# Designing a minibinder for a Bacteroidota transcriptional regulator

Our target is a transcriptional regulator from Bacteroidota.

Target sequence: MDRHWNTEKLNKYLSRIDGAIMAGKYNLAVKLAHRCLKQYYASFIKLYDVPLEQLQPDNVRYMAITICRYLNSYFRKCGIPYSERRLMFISLVSNVIFIATMNLYDSRDDYLADKAMATYARENVGSIISYMMRYFS

Starting binder: MFKELTELMEENEEELHIFLKKLSDEKKRKILRALDIMIKMVEEILKKAKSEEEKEEIREFIRKLRKEQEIVRSYL

Predicted starting complex, target first:
């Protein structure tokens, strides 16, 4: 049985992102964070049959907003308290924006990420994927 | 997309008040930093927007983010 995603795969991505940040390679760090999130979201959509209105292959923006809507609905139905939902929801919205931003620069090397952006992307991707894996194993 | 995000971000102010009153200052500051980074990213997207309708949707979303910053700051 093929594994979807696990802690080891996530930690390998996070380690590469951390290494890039420590080396001052902030564009590489955000590109790795984007790739990590993209791969996880694509895998999640397939495994849990998340409904997509119009799926275009490689349209990461559609994946991100779809997952944001799906999880918002799912956690409200599960009765998760507002305080937990709000924190997690801010992270989900941030991921949609992050993916949309990276799509503007996906085929170009002229995007200039700073340390704050790279650090935020690393923390956000790690937190949201870890959170999702707890509820969707 | 930004019209959807604006709708998703809308909350009852009473629930937001209760949430922020109980939230630690450390977490409030973390939210403020997250909102600041989000605004910076959305401003880059605004620069590349092609239509005035799209630009106005993006500006409305930025206004929602800035309003949330002000609300969060008021509880520090």
């Amino acid at each position: 049985m093929d594994r979807h995603w696990n802690t080891e795969k996530l930690n390998k991505y996070l380690s590469r992102i951390d290494g890039a940040i420590m080396a001052g390679k902030y564009n590489l760090a955000v590109k790795l964070a984007h790739r990590c999130l993209k791969q996880y979201y694509a895998s999640f959509i397939k495994l849990y049959d998340v409904p997509l209105e119009q799926l275009q292959p490689d349209n990461v923006r559609y994946m991100a907003i779809t997952i944001c809507r799906y999880l918002n609905s799912y956690f409200r139905k599960c009765g998760i308290p507002y305080s937990e939902r709000r924190l997690m929801f801010i992270s989900l919205v941030s991921n949609v924006i992050f993916i949309a931003t990276m799509n503007l620069y996906d085929s170009r090397d002229d995007y200039l990420a700073d340390k704050a952006m790279a650090t935020y992307a690393r923390e956000n991707v790690g937190s949201i994927i870890s959170y999702m894996m707890r509820y969707f194993s | 997309m930004f019209k959807e995000l604006t709708e998703l971000m809308e909350e009852n102010e009473e629930e937001l008040h209760i949430f922020l009153k109980k939230l630690s200052d450390e977490k409030k500051r973390k939210i403020l930093r997250a909102l600041d980074i989000m605004i910076k990213m959305v401003e880059e997207i605004l620069k590349k927007a092609k239509s005035e309708e799209e630009k106005e949707e993006i500006r409305e979303f930025i206004r929602k983010l800035r309003k949330e910053q002000e609300i969060v700051r008021s509880y520090l």

Every structure and binding effect we discuss is predicted by computer, not measured at the bench.

## M41E

We begin in the binder's second helix, where M41 rests against the target's I97, F98 and M117. With glutamate there, predicted binding is reduced, and the candidate has no reliable placement. That greasy patch probably cannot accommodate a charge, so we keep the starting design.

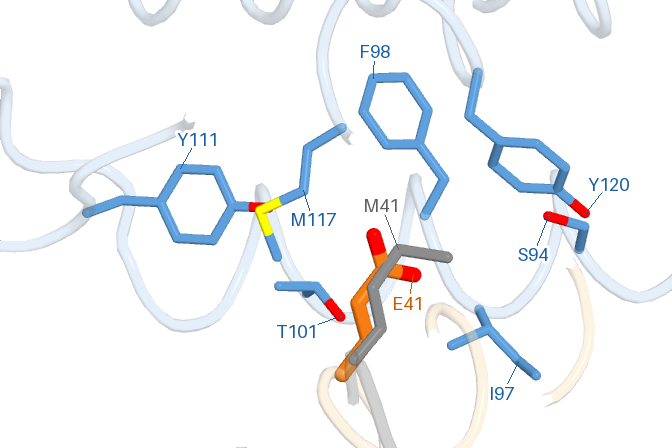
M41E near the target's I97, F98 and M117, with the old side chain gray, the new one orange and target residues blue. These views use one predicted model apiece and draw its polar contacts as dashes; the discussion ignores those that don't recur across predictions.

## N12E

In the first helix, the binder's N12 has no lasting contact. The glutamate candidate is expected to be a stronger binder and becomes the running best. E12 lies against the target's Y82 and forms salt bridges with R76 and R85, so complementary charge likely explains the gain.

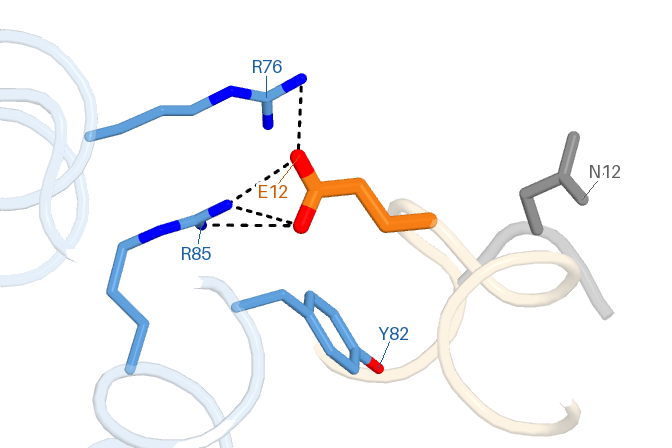
N12E with the target's R76, Y82 and R85.

## M41K

Now lysine replaces the binder's M41, which touches the target's I97, F98, T101 and M117. This candidate scores far below the running best, with no trustworthy binding arrangement. Having tried both charges, we can infer that this site wants a nonpolar side chain.

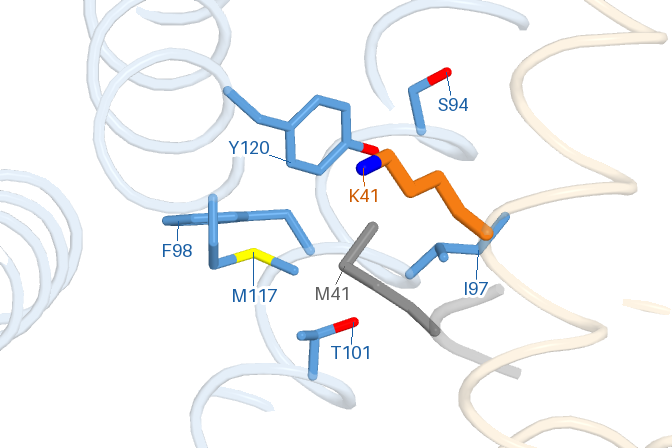
M41K among the target's I97, F98, T101 and M117.

## E11K

The binder's first-helix E11 forms a salt bridge with the target's R76. Reverse its charge, and predicted binding is sharply reduced. K11 only grazes the target's R85, and the binder shifts, parting its E12 from R76 and its L5 from I65 and V93. Nearby arginines may repel the lysine.

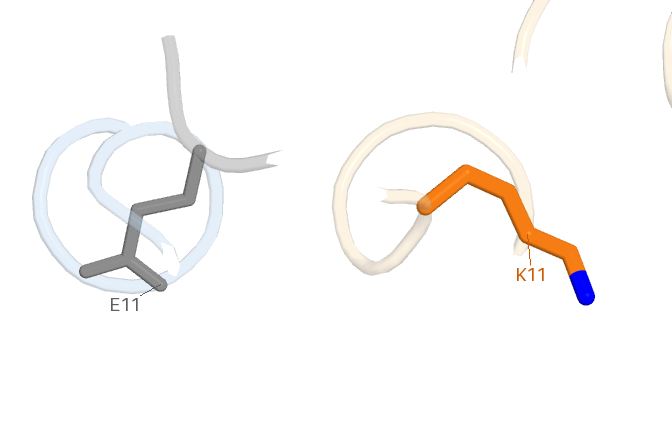
E11K, with the old binder overlaid on the new pose.

## L8M

A turn earlier, the binder's L8 touches the target's F89. Methionine improves predicted binding, giving us a new running best. M8 keeps F89 and also reaches the target's C68 and R69, plausibly because its longer, flexible chain fits the surface more fully.

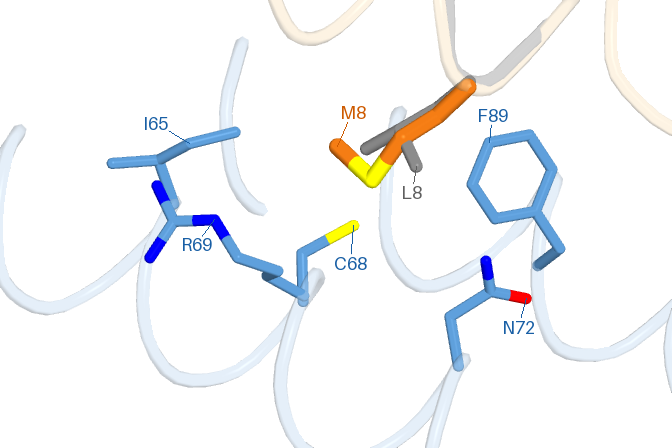
L8M beside the target's C68, R69 and F89.

## K48E

The binder's second-helix K48 leans on the target's L104, close to the like-charged R108. The glutamate candidate scores about level with the running best and is not kept. E48 retains L104 and pairs with R108. The binder's E44 gains the target's Y105, while its M8 loses R69, so the effects may cancel.

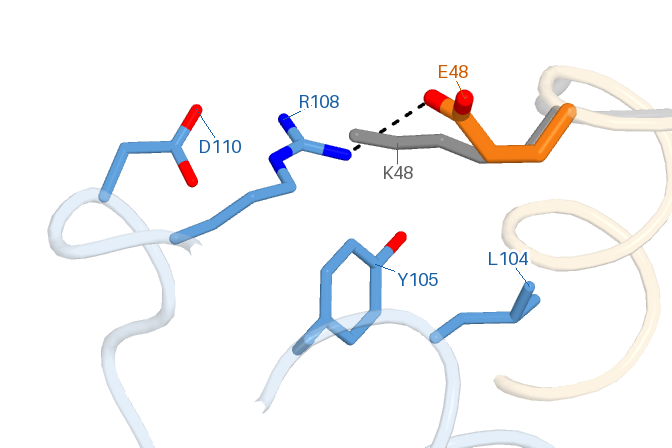
K48E near the target's L104, Y105 and R108.

## E11K with M8 present

Here the binder's E11 hydrogen-bonds to the target's N72 and pairs with R76. With lysine, we expect a weaker binder. K11 finds no stable partner, and the binder's M8 loses the target's R69. Its E15 gains a salt bridge to R85, apparently not enough to compensate.

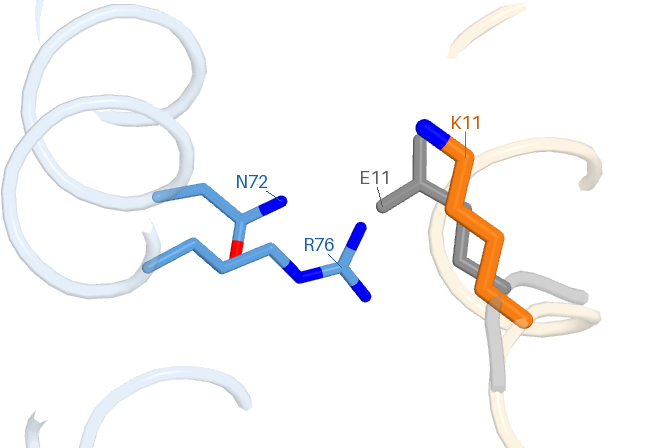
E11K with the target's N72 and R76.

## I31A

The binder's I31, in the second helix, nestles against the target's L87 and I90. Alanine greatly reduces predicted binding. A31 seems too short to reach either, and other contacts go too: binder M8 with target R69, E11 with N72, and M38 with V93. Isoleucine may help seat the whole binder.

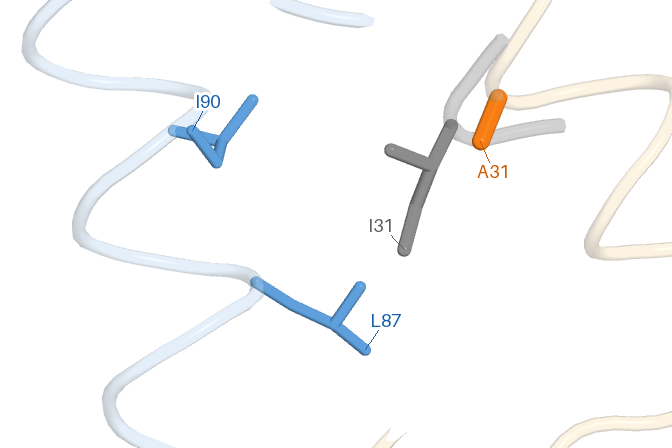
I31A beside the target's L87 and I90.

## E11K, K30R and E44L

These replacements come together. The binder's E11 engages the target's N72 and R76; in the second helix, K30 has no regular partner and E44 just brushes the target's L104 and Y105. The candidate scores above the running best, and we carry all three forward.

Neither K11 nor R30 holds a contact. L44 settles against the target's T101 and Y105, with a backbone hydrogen bond to Y105, and the binder's E12 gains a backbone hydrogen bond to Y82. Since E11K alone lowers predicted binding, leucine's nonpolar fit is a tempting explanation, but no candidate isolates it.

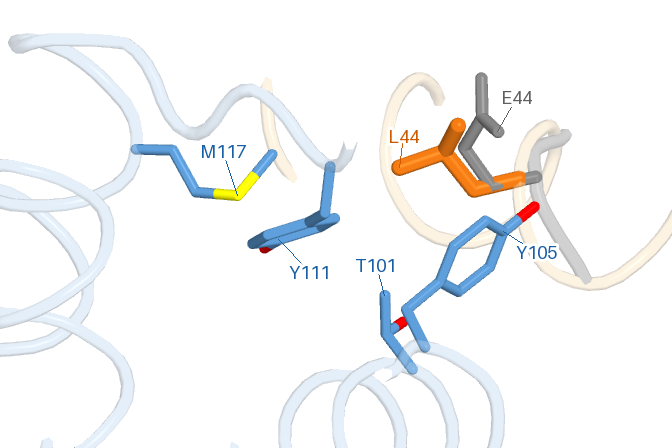
E44L near the target's T101 and Y105.

## F19L, I45F and K48M

The binder's first-helix F19 covers the target's Y82, S83, R86 and L87. In the second helix, I45 meets the target's A100, T101 and L104, and K48 meets L104 and Y105. This combination is expected to be a much weaker binder.

L19 loses L87, F45 keeps the same partners, and M48 adds the target's R108. Losing a ring at 19 or crowding at 45 could matter, but these contacts do not settle the cause.

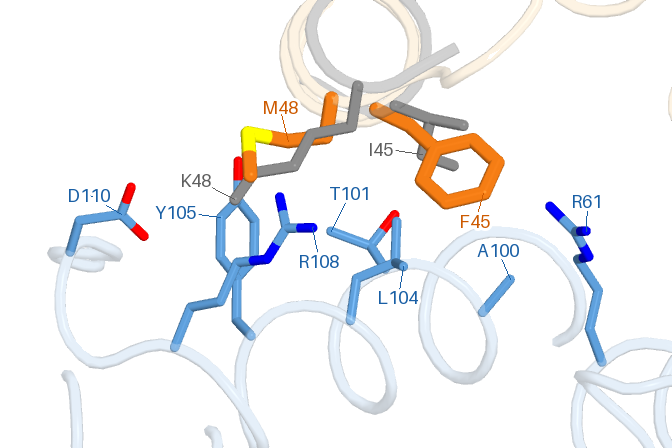
I45F and K48M around the target's A100, T101, L104, Y105 and R108.

## E68L

In the third helix, the binder's E68 forms a salt bridge with the target's R86. Leucine scores well below the running best. L68 has no lasting contact and the binder sits differently, suggesting that the charge pair helps orient it.

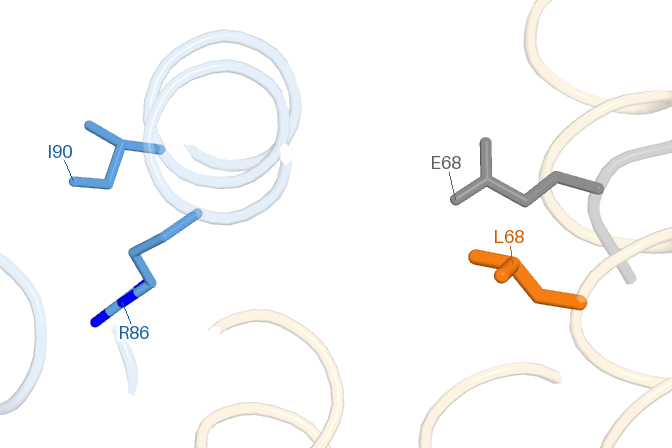
E68L with the target's R86 and I90.

## I45D

Next, aspartate replaces the binder's I45, which meets the target's A100, T101 and L104. Predicted binding is heavily reduced. D45 keeps only L104, while the binder's L5 loses the target's V93 and its E12 loses the bond to Y82. A short, charged side chain probably suits this largely nonpolar patch poorly.

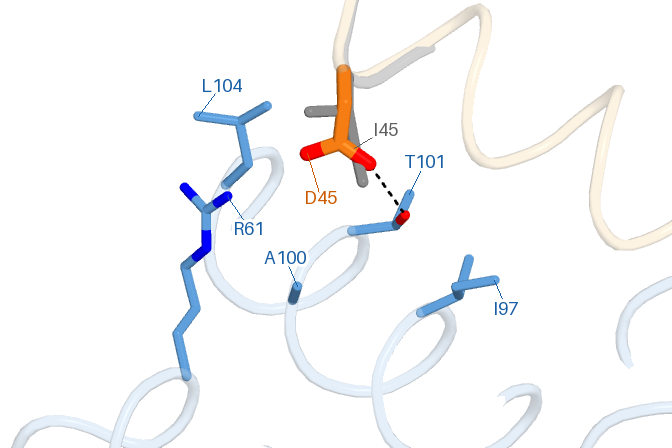
I45D near the target's A100, T101 and L104.

## K11E, L16F and F19Y

Along the binder's first helix, K11 is unpartnered, L16 has a backbone hydrogen bond with the target's Y82, and F19 touches Y82, S83, R86 and L87. Together, the replacements score far below the running best.

E11 regains the target's R76 and F16 rests on Y82 and R86, but Y19 loses L87. The binder's M41 gains the target's T101 and Y120, while its E12, I31 and A34 lose links to Y82, I90 and Y120, respectively. The bulkier rings may disturb the fit, though we cannot single one out.

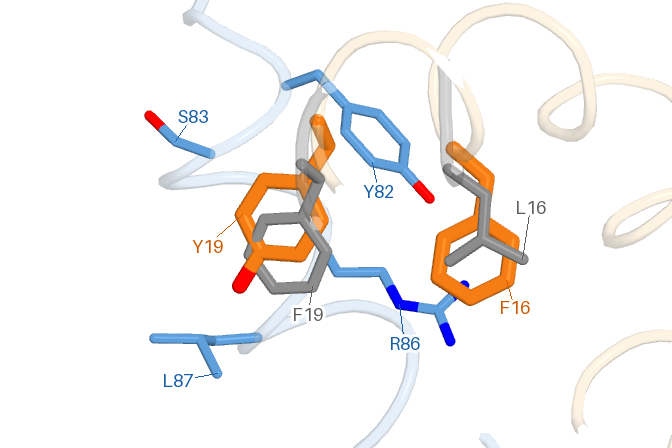
F19Y and L16F beside the target's Y82, S83, R86 and L87.

## M1K, M8W and I45Q

The binder's M1, in its opening loop, touches the target's R61, I65 and V96. Its M8 touches C68 and F89, and its I45 touches A100, T101 and L104. We expect this candidate to be a far weaker binder, and its placement is uncertain. Added charge, bulk or polarity at these hydrophobic contacts could each be responsible.

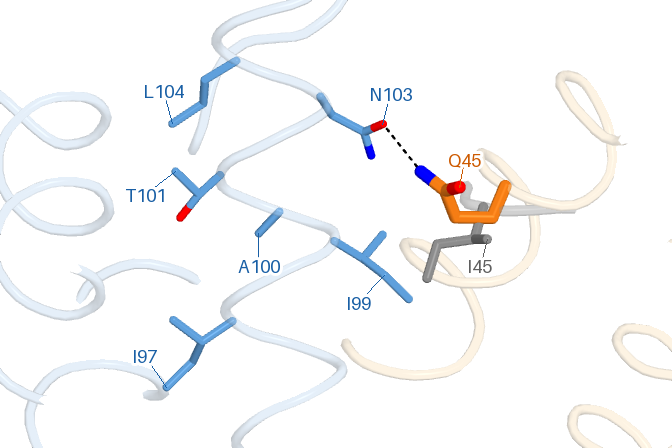
I45Q near the target's A100, T101 and L104.

## M38V

Midway along the second helix, the binder's M38 lies across the target's V93, S94 and I97. With valine, predicted binding is strongly reduced. V38 loses V93, and although the binder's F2 gains I97, its L16 and I31 lose the target's Y82 and I90. Valine stays nonpolar, so its shorter, branched shape is the likely problem.

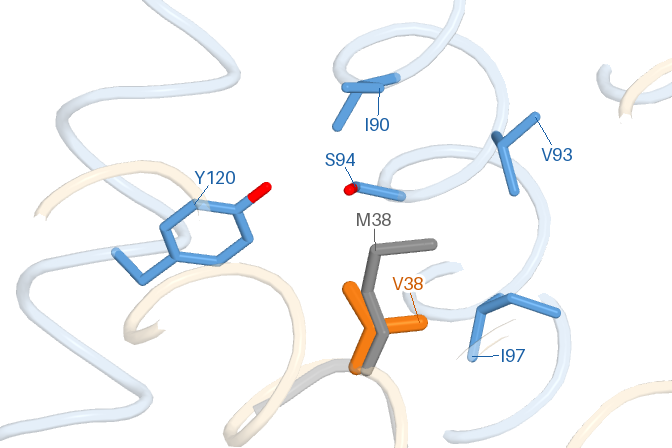
M38V with the target's V93, S94 and I97.

## L16A, M41K and I62L

The binder's L16 has its backbone bond with the target's Y82, M41 sits against the target's I97, F98 and M117, and third-helix I62 has no regular contact. The candidate scores far below the running best and cannot be placed reliably. Given its earlier result alone, M41K may be enough to explain this.

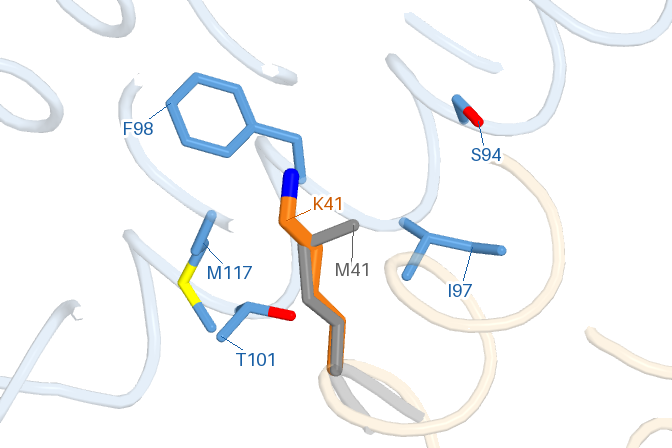
M41K by the target's I97, F98 and M117, with the variant overlaid on the earlier pose.

## M9K

The binder's first-helix M9 rests on the target's F89. Lysine is expected to make a much weaker binder, and no dependable arrangement emerges. It presumably trades a hydrophobic contact for a positive charge near the target's arginines.

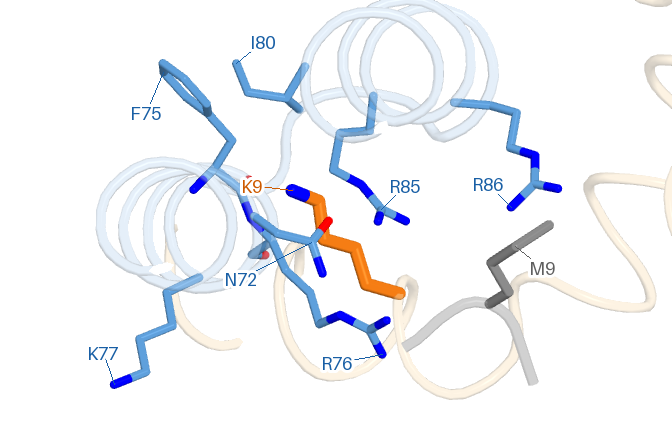
M9K near the target's R76, R85 and R86, with the variant overlaid on the earlier pose.

## E68R

Arginine replaces the binder's E68, the salt-bridge partner of the target's R86. Predicted binding is greatly reduced, and the binder's position is unclear. As with leucine, the lost charge pair is the likely cause, perhaps compounded here by repulsion.

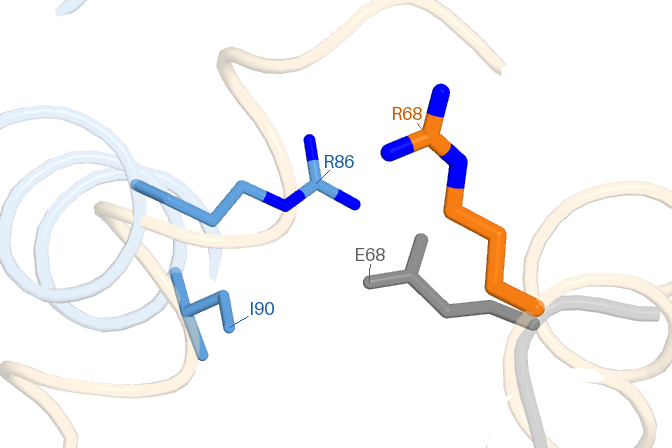
E68R by the target's R86 and I90, with the variant overlaid on the earlier pose.

## The resulting design

The overall best carries L8M, E11K, N12E, K30R and E44L. It scores far above the starting design, and its interface is predicted with confidence.

Final binder: MFKELTEMMEKEEEELHIFLKKLSDEKKRRILRALDIMIKMVELILKKAKSEEEKEEIREFIRKLRKEQEIVRSYL

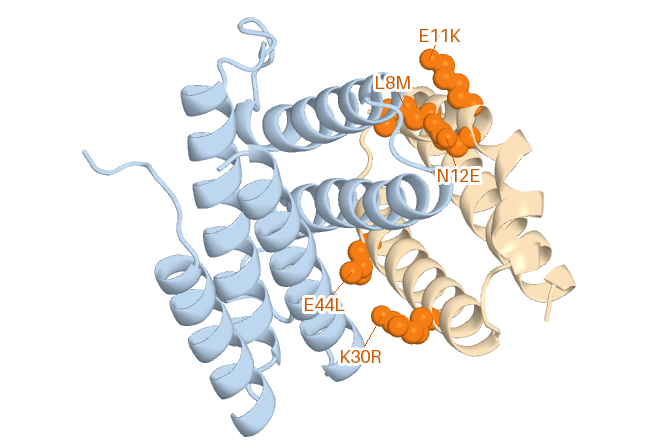
The final complex, with the target pale blue, the binder pale orange and side chains that differ from the start as orange spheres.

## What this target wants

The predictions favor substantial nonpolar side chains along the target's hydrophobic face. On the binder, that means M8 and M9 against F89, I31 against L87 and I90, M38 across V93 and I97, M41 against I97, F98 and M117, and I45 by A100 and L104. The binder's M1, F19 and L44 also contribute contacts, though they are varied only in combinations.

They also favor acidic partners for the target's arginines: binder E12 for R76 and R85, and binder E68 for R86. Lysine at binder position 11 is tolerated in combination but unfavorable alone, and a new salt bridge at 48 brings no net predicted gain.

On the binder, the predictions warn against lysine at 9, either charge at 41, aspartate at 45, shrinking 31 or 38, and giving up the acid at 68.